Engineer: The target is an HPr domain-containing protein from Bacillota.

Target sequence: MRERKIKMTPAEVQNFVNEASKCDFDIDISYNHYIVDAKSILGVMGLDFRSILTLQYAGHNDEFERYVSRLAIA

Starting binder: SEAEKAEKKAVFELATLMKLTLMALEKSDSLKEVYAIIDALAGAMETISEDAVRLIKQDVKRLLKLRKRDPKKANAIIAEYRKAYEKLLKTLQ

Co-folded model of the target and the binder:
């Protein structure tokens, strides 16, 4: 299980969901106790973008890792 | 700046489309009807891309499939998402 800390603006959501949707594994995105499917644009767009968001997934996709690294805090 | 205004407009229109889509899901089980509403609303807006429409329709399809299996879970998700968009829209004003 990989965990990544990211910051994202509402304007970046569409591209993020597109990239997450290309992965053949599940991706969760969360803050505090609120957890959303990263492939759901309805869910992701409703997140609190002032918060640091947590991604959790067990698979690997090179394009997704490259995209997530641009959003990563650490 | 002009870029900041354009970005805010795009975010506002997308959030509005999503809220209205969730309201349509609260009133209809018809994929065809909800898709038609999404198309009409996106067409009335200035900044909604074809990719955004596609992603929203994909989500609608998944939610309606879930509602056939587990209507309580699907309706709870739809209601929770709608509350989130009401909050988001208040912060954009």
């Amino acid at each position: 299980m990989r965990e990544r800390k990211i910051k994202m603006t509402p304007a970046e959501v569409q591209n993020f969901v597109n990239e997450a949707s290309k992965c053949d594994f599940d991706i969760d995105i969360s803050y505090n106790h609120y957890i959303v499917d990263a492939k759901s644009i309805l869910g992701v767009m409703g997140l609190d973008f002032r918060s640091i968001l947590t991604l959790q997934y067990a698979g690997h996709n090179d394009e997704f890792e490259r995209y997530v690294s641009r959003l990563a805090i650490a | 700046s002009e870029a900041e205004k354009a970005e805010k407009k795009a975010v506002f229109e997308l959030a509005t489309l999503m809220k209205l889509t969730l309201m349509a899901l609260e009133k209809s089980d018809s994929l065809k009807e909800v898709y038609a509403i999404i198309d009409a609303l996106a067409g009335a807006m200035e900044t909604i891309s074809e990719d955004a429409v596609r992603l929203i329709k994909q989500d609608v399809k998944r939610l309606l499939k879930l509602r056939k299996r587990d209507p309580k879970k699907a309706n709870a998700i739809i209601a929770e998402y709608r509350k989130a968009y009401e909050k988001l829209l208040k912060t954009l004003q």

Analyst: Every structure and every effect on binding here comes from computation, and none from measurement.

Engineer: What happens when the starting binder takes L22I, D59Y and R62W?

Analyst: This trial is predicted to impair binding severely. Binder D59 originally hydrogen-bonds to target S40 and the backbone of I41 and L42. Binder R62 bonds to target K39's backbone, and binder L22 grazes target L42. The variant cannot be placed reliably on the target, so its contacts are unknown, though tyrosine seems unlikely to reproduce aspartate's compact network.

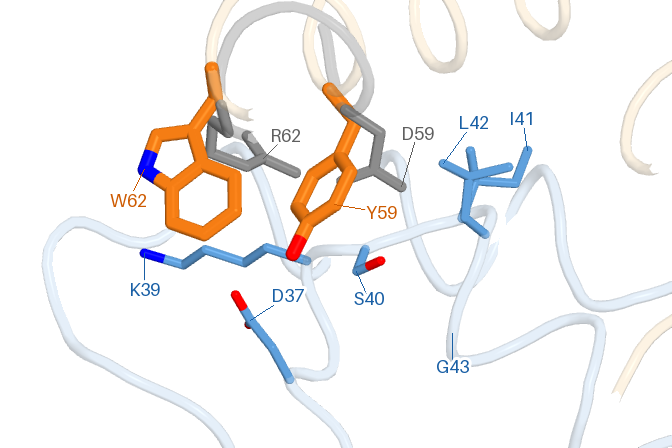
Binder D59Y and R62W, with old side chains gray, new ones orange, and target D37, K39, S40, I41, L42 and G43 blue. Only one of the repeated predictions is pictured each time, with dashes for its possible hydrogen bonds; the discussion ignores those that don't recur across predictions.

Engineer: What about I56Y, R62W and L63W?

Analyst: Together they greatly impair predicted binding. Binder Y56 rests against target I41 and L42, where isoleucine only brushed I41, but neither tryptophan holds a steady contact. The bond to target K39 disappears, and binder L55 loses target I41. Three bulky rings may disturb the seating of binder helix 3, though none can be blamed individually.

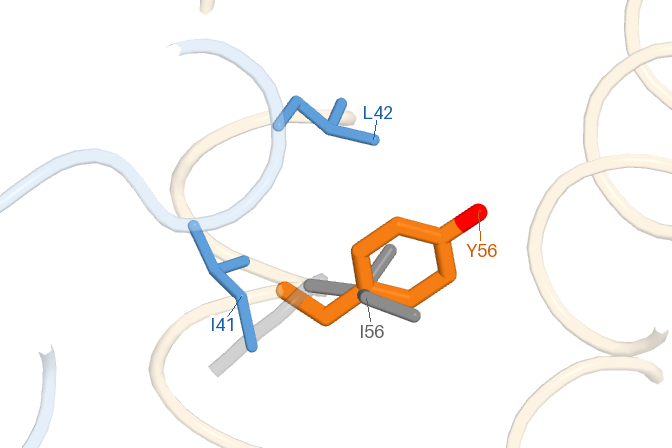
Binder I56Y with target I41 and L42.

Engineer: How does Y81R fare alone?

Analyst: It is expected to impair binding. In binder helix 4, both tyrosine and arginine lie against target L42 and G43, so the contacts leave the result unexplained. A flat ring may cover this nonpolar patch better than a flexible, charged chain.

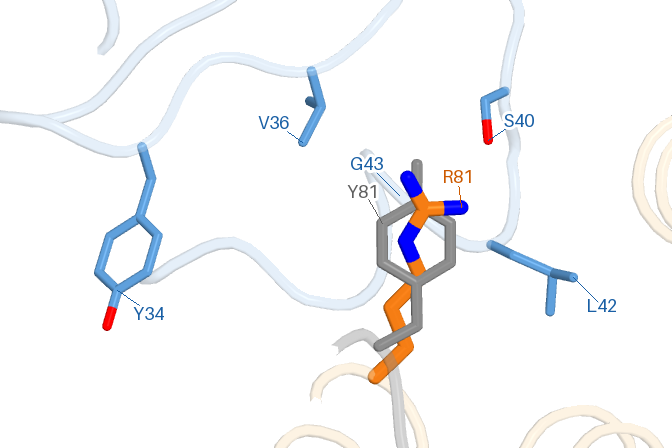
Binder Y81R with target Y34, V36, S40, L42 and G43.

Engineer: And L22K, L55F and Y85L together?

Analyst: The prediction is impaired binding. Binder F55 keeps leucine's partners, target V17, N18 and I41, while binder position 22 loses its light touch on target L42. Binder L85 still meets target M45 but gives up tyrosine's packing and backbone hydrogen bond with target L42. Reduced coverage of that leucine or crowding by the new ring could contribute.

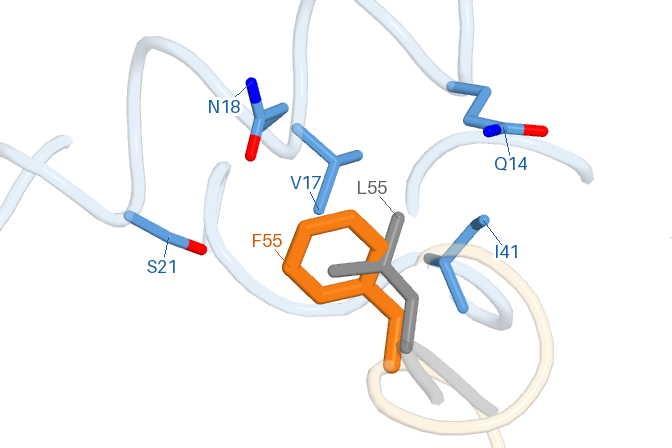
Binder L55F with target Q14, V17, N18, S21 and I41.

Engineer: What do V11K, L55V and Y85E do?

Analyst: They sharply impair modelled binding, and no dependable arrangement of the complex emerges. Originally, binder V11 covers target P10 and A11, binder L55 reaches target V17, N18 and I41, and binder Y85 meets target L42 and M45. Adding two charges and shortening a leucine probably suits these largely nonpolar surfaces poorly.

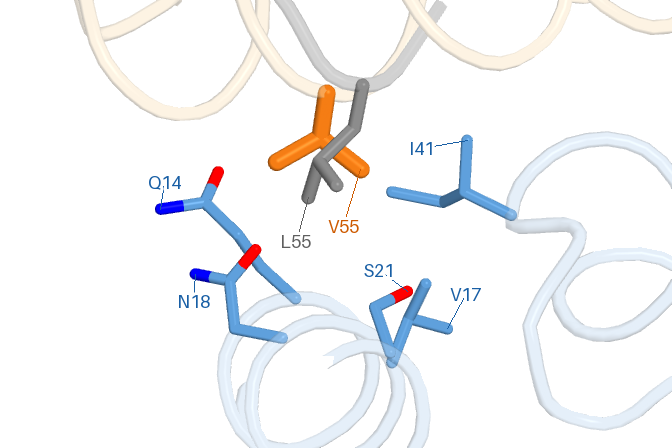
Binder L55V with target Q14, V17, N18, S21 and I41.

Engineer: What does L63W do by itself?

Analyst: It is predicted to improve binding, and becomes part of the best design so far. The local contacts do not show why: the leucine in binder helix 3 skims target L42, whereas tryptophan has no stable target partner. Binder L88 gains contact with target P10, so the benefit may be indirect.

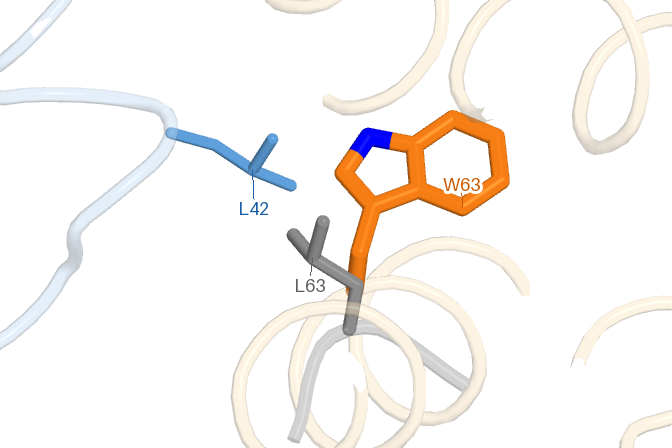
Binder L63W with target L42.

Engineer: With W63 in the binder, what does D51Q do?

Analyst: It impairs computed binding. Aspartate at this helix 3 position brushes target Q14, and glutamine extends that faint contact to N15 and N18. Elsewhere, gains include a salt bridge from binder R62 to target D37, but binder E7 and V11 leave target A11, and binder R54 loses its hydrogen bond to target N18. Those losses may outweigh the gains.

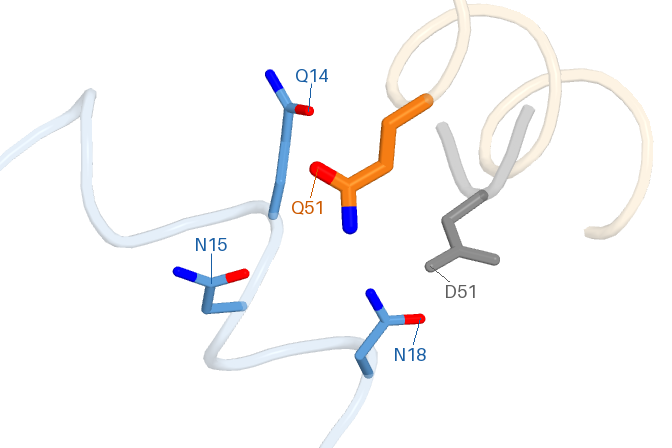
Binder D51Q with target Q14, N15 and N18.

Engineer: Suppose the trial combines I48P, D51Q and Y81R?

Analyst: Binding is predicted to be greatly impaired. Binder Q51 hydrogen-bonds to target Q14, while binder R81 trades packing against target L42 and G43 for a bond to the G46 backbone. Binder A84 loses target G46, and binder L22 loses target L42. Binder loop position 48 makes no lasting contact either way, though proline could strain the loop. The new bonds apparently cannot offset the other changes.

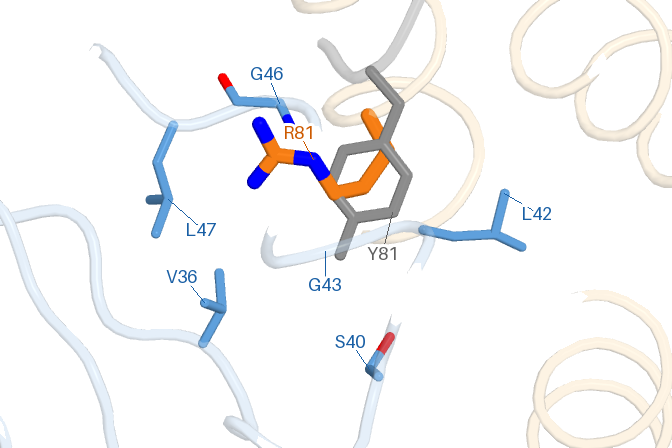
Binder Y81R with target V36, S40, L42, G43, G46 and L47.

Engineer: And D51Q and Y81R with W63L?

Analyst: This combination strongly impairs predicted binding. Binder Q51 hydrogen-bonds to target Q14 and N18, and the restored binder L63 grazes target L42. However, binder R81 retains only target G43, and binder L88 loses target P10 and M45. Looser packing along binder helix 4 is one plausible cause.

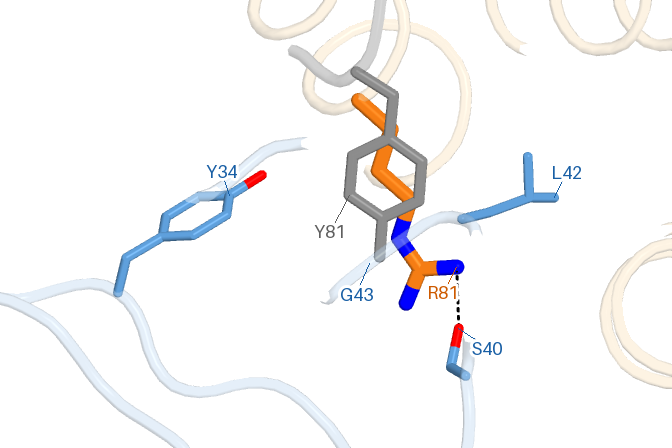
Binder Y81R with target Y34, S40, L42 and G43.

Engineer: What if Y81R is the only substitution in the W63 binder?

Analyst: The calculation says it impairs binding heavily. Tyrosine's packing against target L42 and G43 gives way to glancing contacts with Y34, S40, L42 and G43, and binder L22 loses target L42. Arginine alone is now disfavored in two backgrounds, which suggests that this patch prefers the aromatic ring.

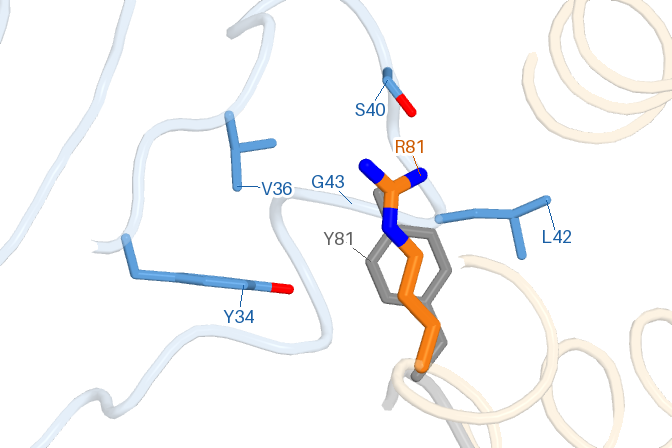
Binder Y81R with target Y34, V36, S40, L42 and G43.

Engineer: How about A52V?

Analyst: It is expected to impair binding substantially. In binder helix 3, valine presses against target Q14, which alanine hardly reaches. Binder R54 loses its bond to target N18 and binder L88 leaves target P10, although a close approach of like charges, binder K87 and target R50, also disappears. The branched side chain may need more room than this spot allows.

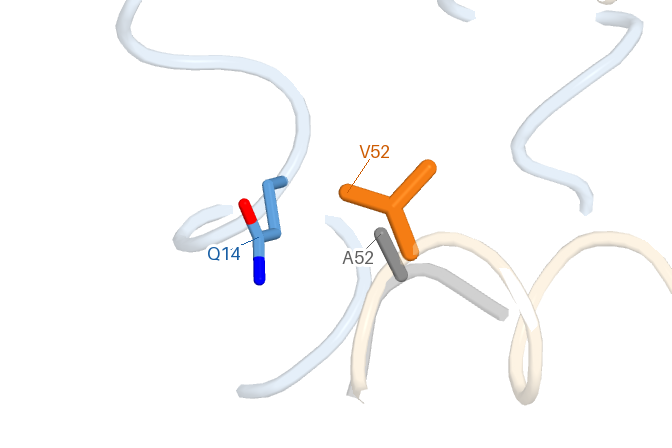
Binder A52V with target Q14.

Engineer: What comes of D51Q, W63L and Y85V together?

Analyst: They improve predicted binding, and all three carry forward into the best design so far. Binder Q51 hydrogen-bonds to target Q14 and lies against Q14 and N18, a good match of amide side chains. Binder L63 again skims target L42. Binder V85 only brushes that leucine, giving up tyrosine's backbone bond and its contact with target M45. Binder K87 also no longer sits close to target R50.

Since D51Q alone was unfavorable and W63L undoes an earlier gain, the smaller residue at binder position 85 may let the interface settle differently. That remains an inference, because Y85V is not isolated here.

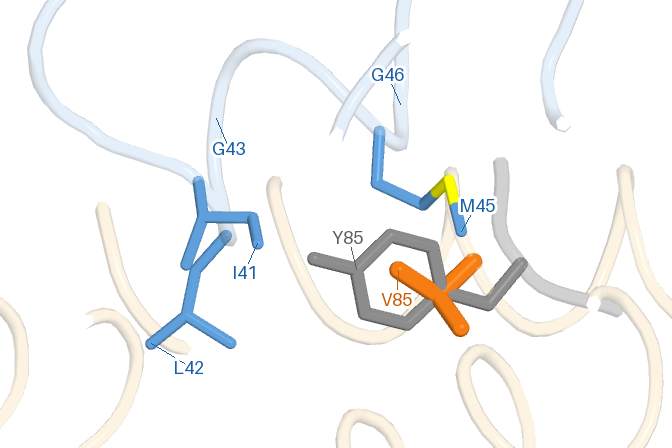
Binder Y85V with target I41, L42, G43, M45 and G46.

Engineer: From that design, what does D59T do?

Analyst: A large impairment of binding is predicted. Threonine still sits against target S40 and L42 and bonds to the I41 backbone, but loses aspartate's hydrogen bonds to S40 and the L42 backbone. Binder R62 also releases target K39. New contacts, including a bond from binder Q58 to target S21, seem insufficient. Target I41 and L42 begin a helix, where exposed backbone NH groups probably favor a negatively charged partner.

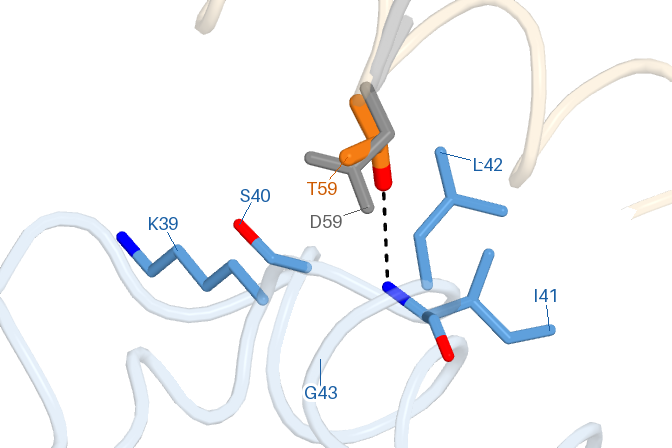
Binder D59T with target K39, S40, I41, L42 and G43.

Engineer: What is the effect of M18A?

Analyst: Computed binding stays about the same, so the binder keeps M18. This helix 1 methionine spans target I41, L42 and M45, while alanine scarcely reaches L42. Other residues may compensate, as binder L14 and I56 pick up target I41, and binder T21 meets target L42.

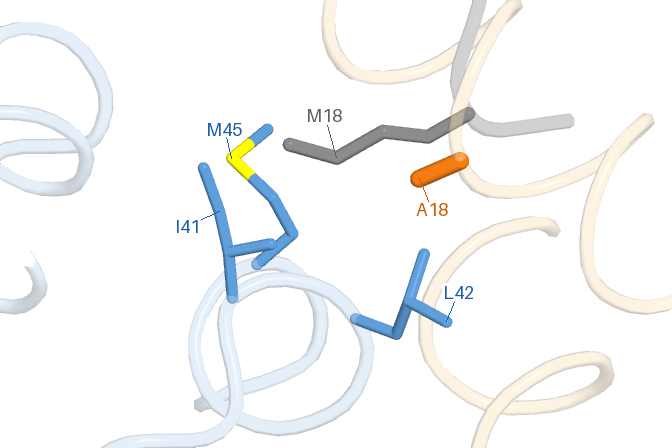
Binder M18A with target I41, L42 and M45.

Engineer: And D59E?

Analyst: It is predicted to impair binding. Glutamate preserves the charge, the packing and the hydrogen bonds to target S40 and the backbone of I41 and L42, so lost contacts are no explanation. Its extra methylene may make the same network more strained or more costly to hold in place.

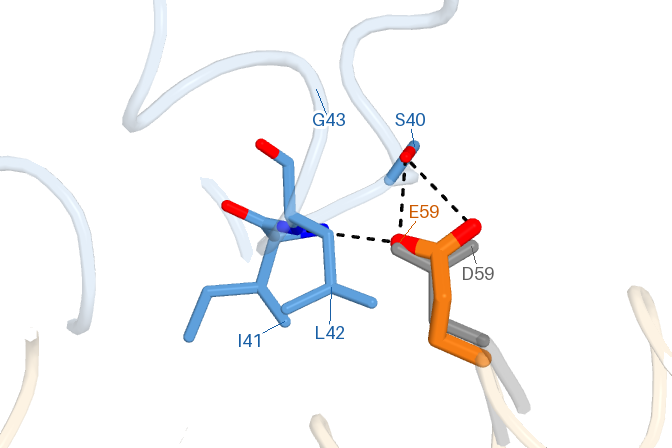
Binder D59E with target S40, I41, L42 and G43.

Engineer: How does I56Y fare on its own?

Analyst: Modelled binding is impaired. Tyrosine in binder helix 3 settles against target I41 and L42, which isoleucine touches only lightly. Meanwhile, binder M18, L22 and L88 lose target I41, L42 and M45, respectively. The ring seems to gain its contacts by displacing others.

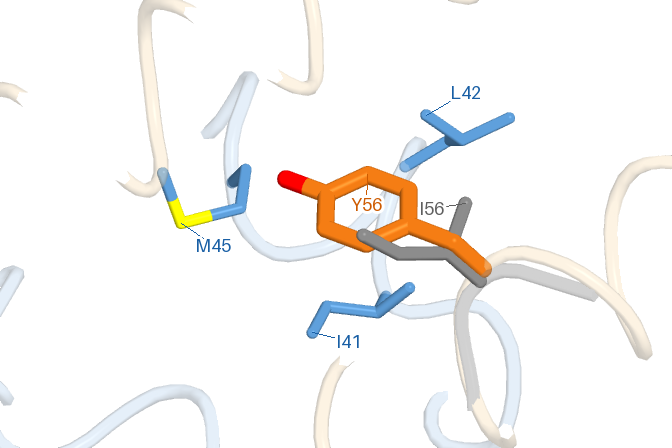
Binder I56Y with target I41, L42 and M45.

Engineer: What about A15T?

Analyst: It leaves predicted binding essentially unchanged and is not retained. Both alanine and threonine in binder helix 1 just graze target M45, suggesting that the added bulk and hydroxyl find little to interact with.

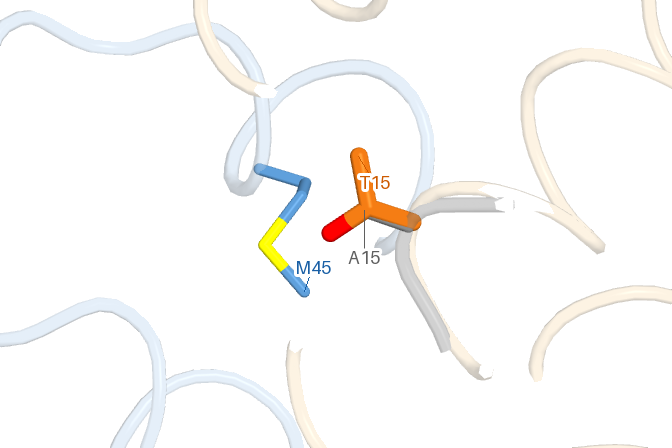
Binder A15T with target M45.

Engineer: What does L88F do?

Analyst: No appreciable change in binding is expected, and leucine stays. Phenylalanine in binder helix 4 keeps target P10 and M45 and adds F49, while binder I56 gains target I41. Either hydrophobic side chain appears to serve, and the extra contacts bring no clear advantage.

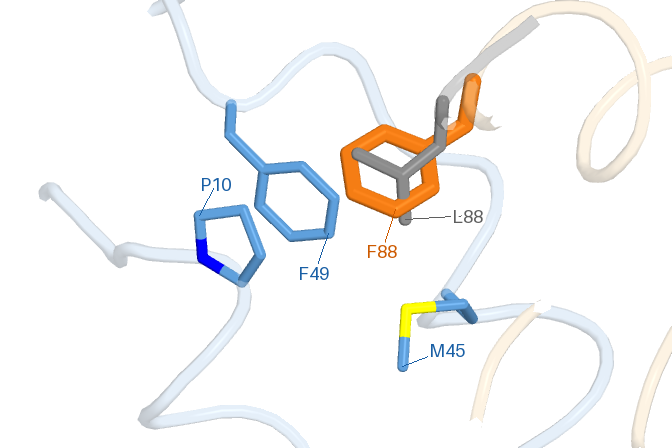
Binder L88F with target P10, M45 and F49.

Engineer: Which design is best overall?

Analyst: The one carrying D51Q and Y85V, with binder position 63 back at its original leucine. Its predicted binding is greatly improved over the start.

Its sequence is: SEAEKAEKKAVFELATLMKLTLMALEKSDSLKEVYAIIDALAGAMETISEQAVRLIKQDVKRLLKLRKRDPKKANAIIAEYRKAVEKLLKTLQ

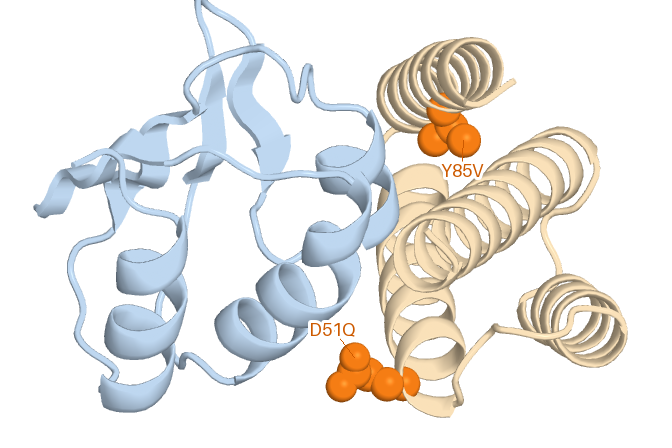
The whole final complex, with the target pale blue, the binder pale orange, and side chains that differ from the start as orange spheres.

Engineer: So what does this target want from a binder?

Analyst: The predictions favor aspartate at binder position 59, bonding to target S40 and the backbone of I41 and L42. Glutamate does worse there, and threonine much worse. They also favor tyrosine over arginine at binder position 81, against target L42 and G43.

Nonpolar side chains at binder positions 11, 14, 18, 22, 55 and 88 cover the target surface formed by P10, A11, V17, I41, L42 and M45. There is some latitude, since the binder tolerates alanine at 18, phenylalanine at 88 and threonine at nearby 15. Among the polar contacts, binder R62 bonds to target K39's backbone, and binder S49 and Q51 bond to target Q14. Binder Q51 is favored only in the combination with L63 and V85.

The predictions argue against enlarging binder A52 to valine or I56 to tyrosine and, less conclusively, against putting charges on the nonpolar face. An added contact can cost others, so each side chain is best judged by its effect on the whole interface.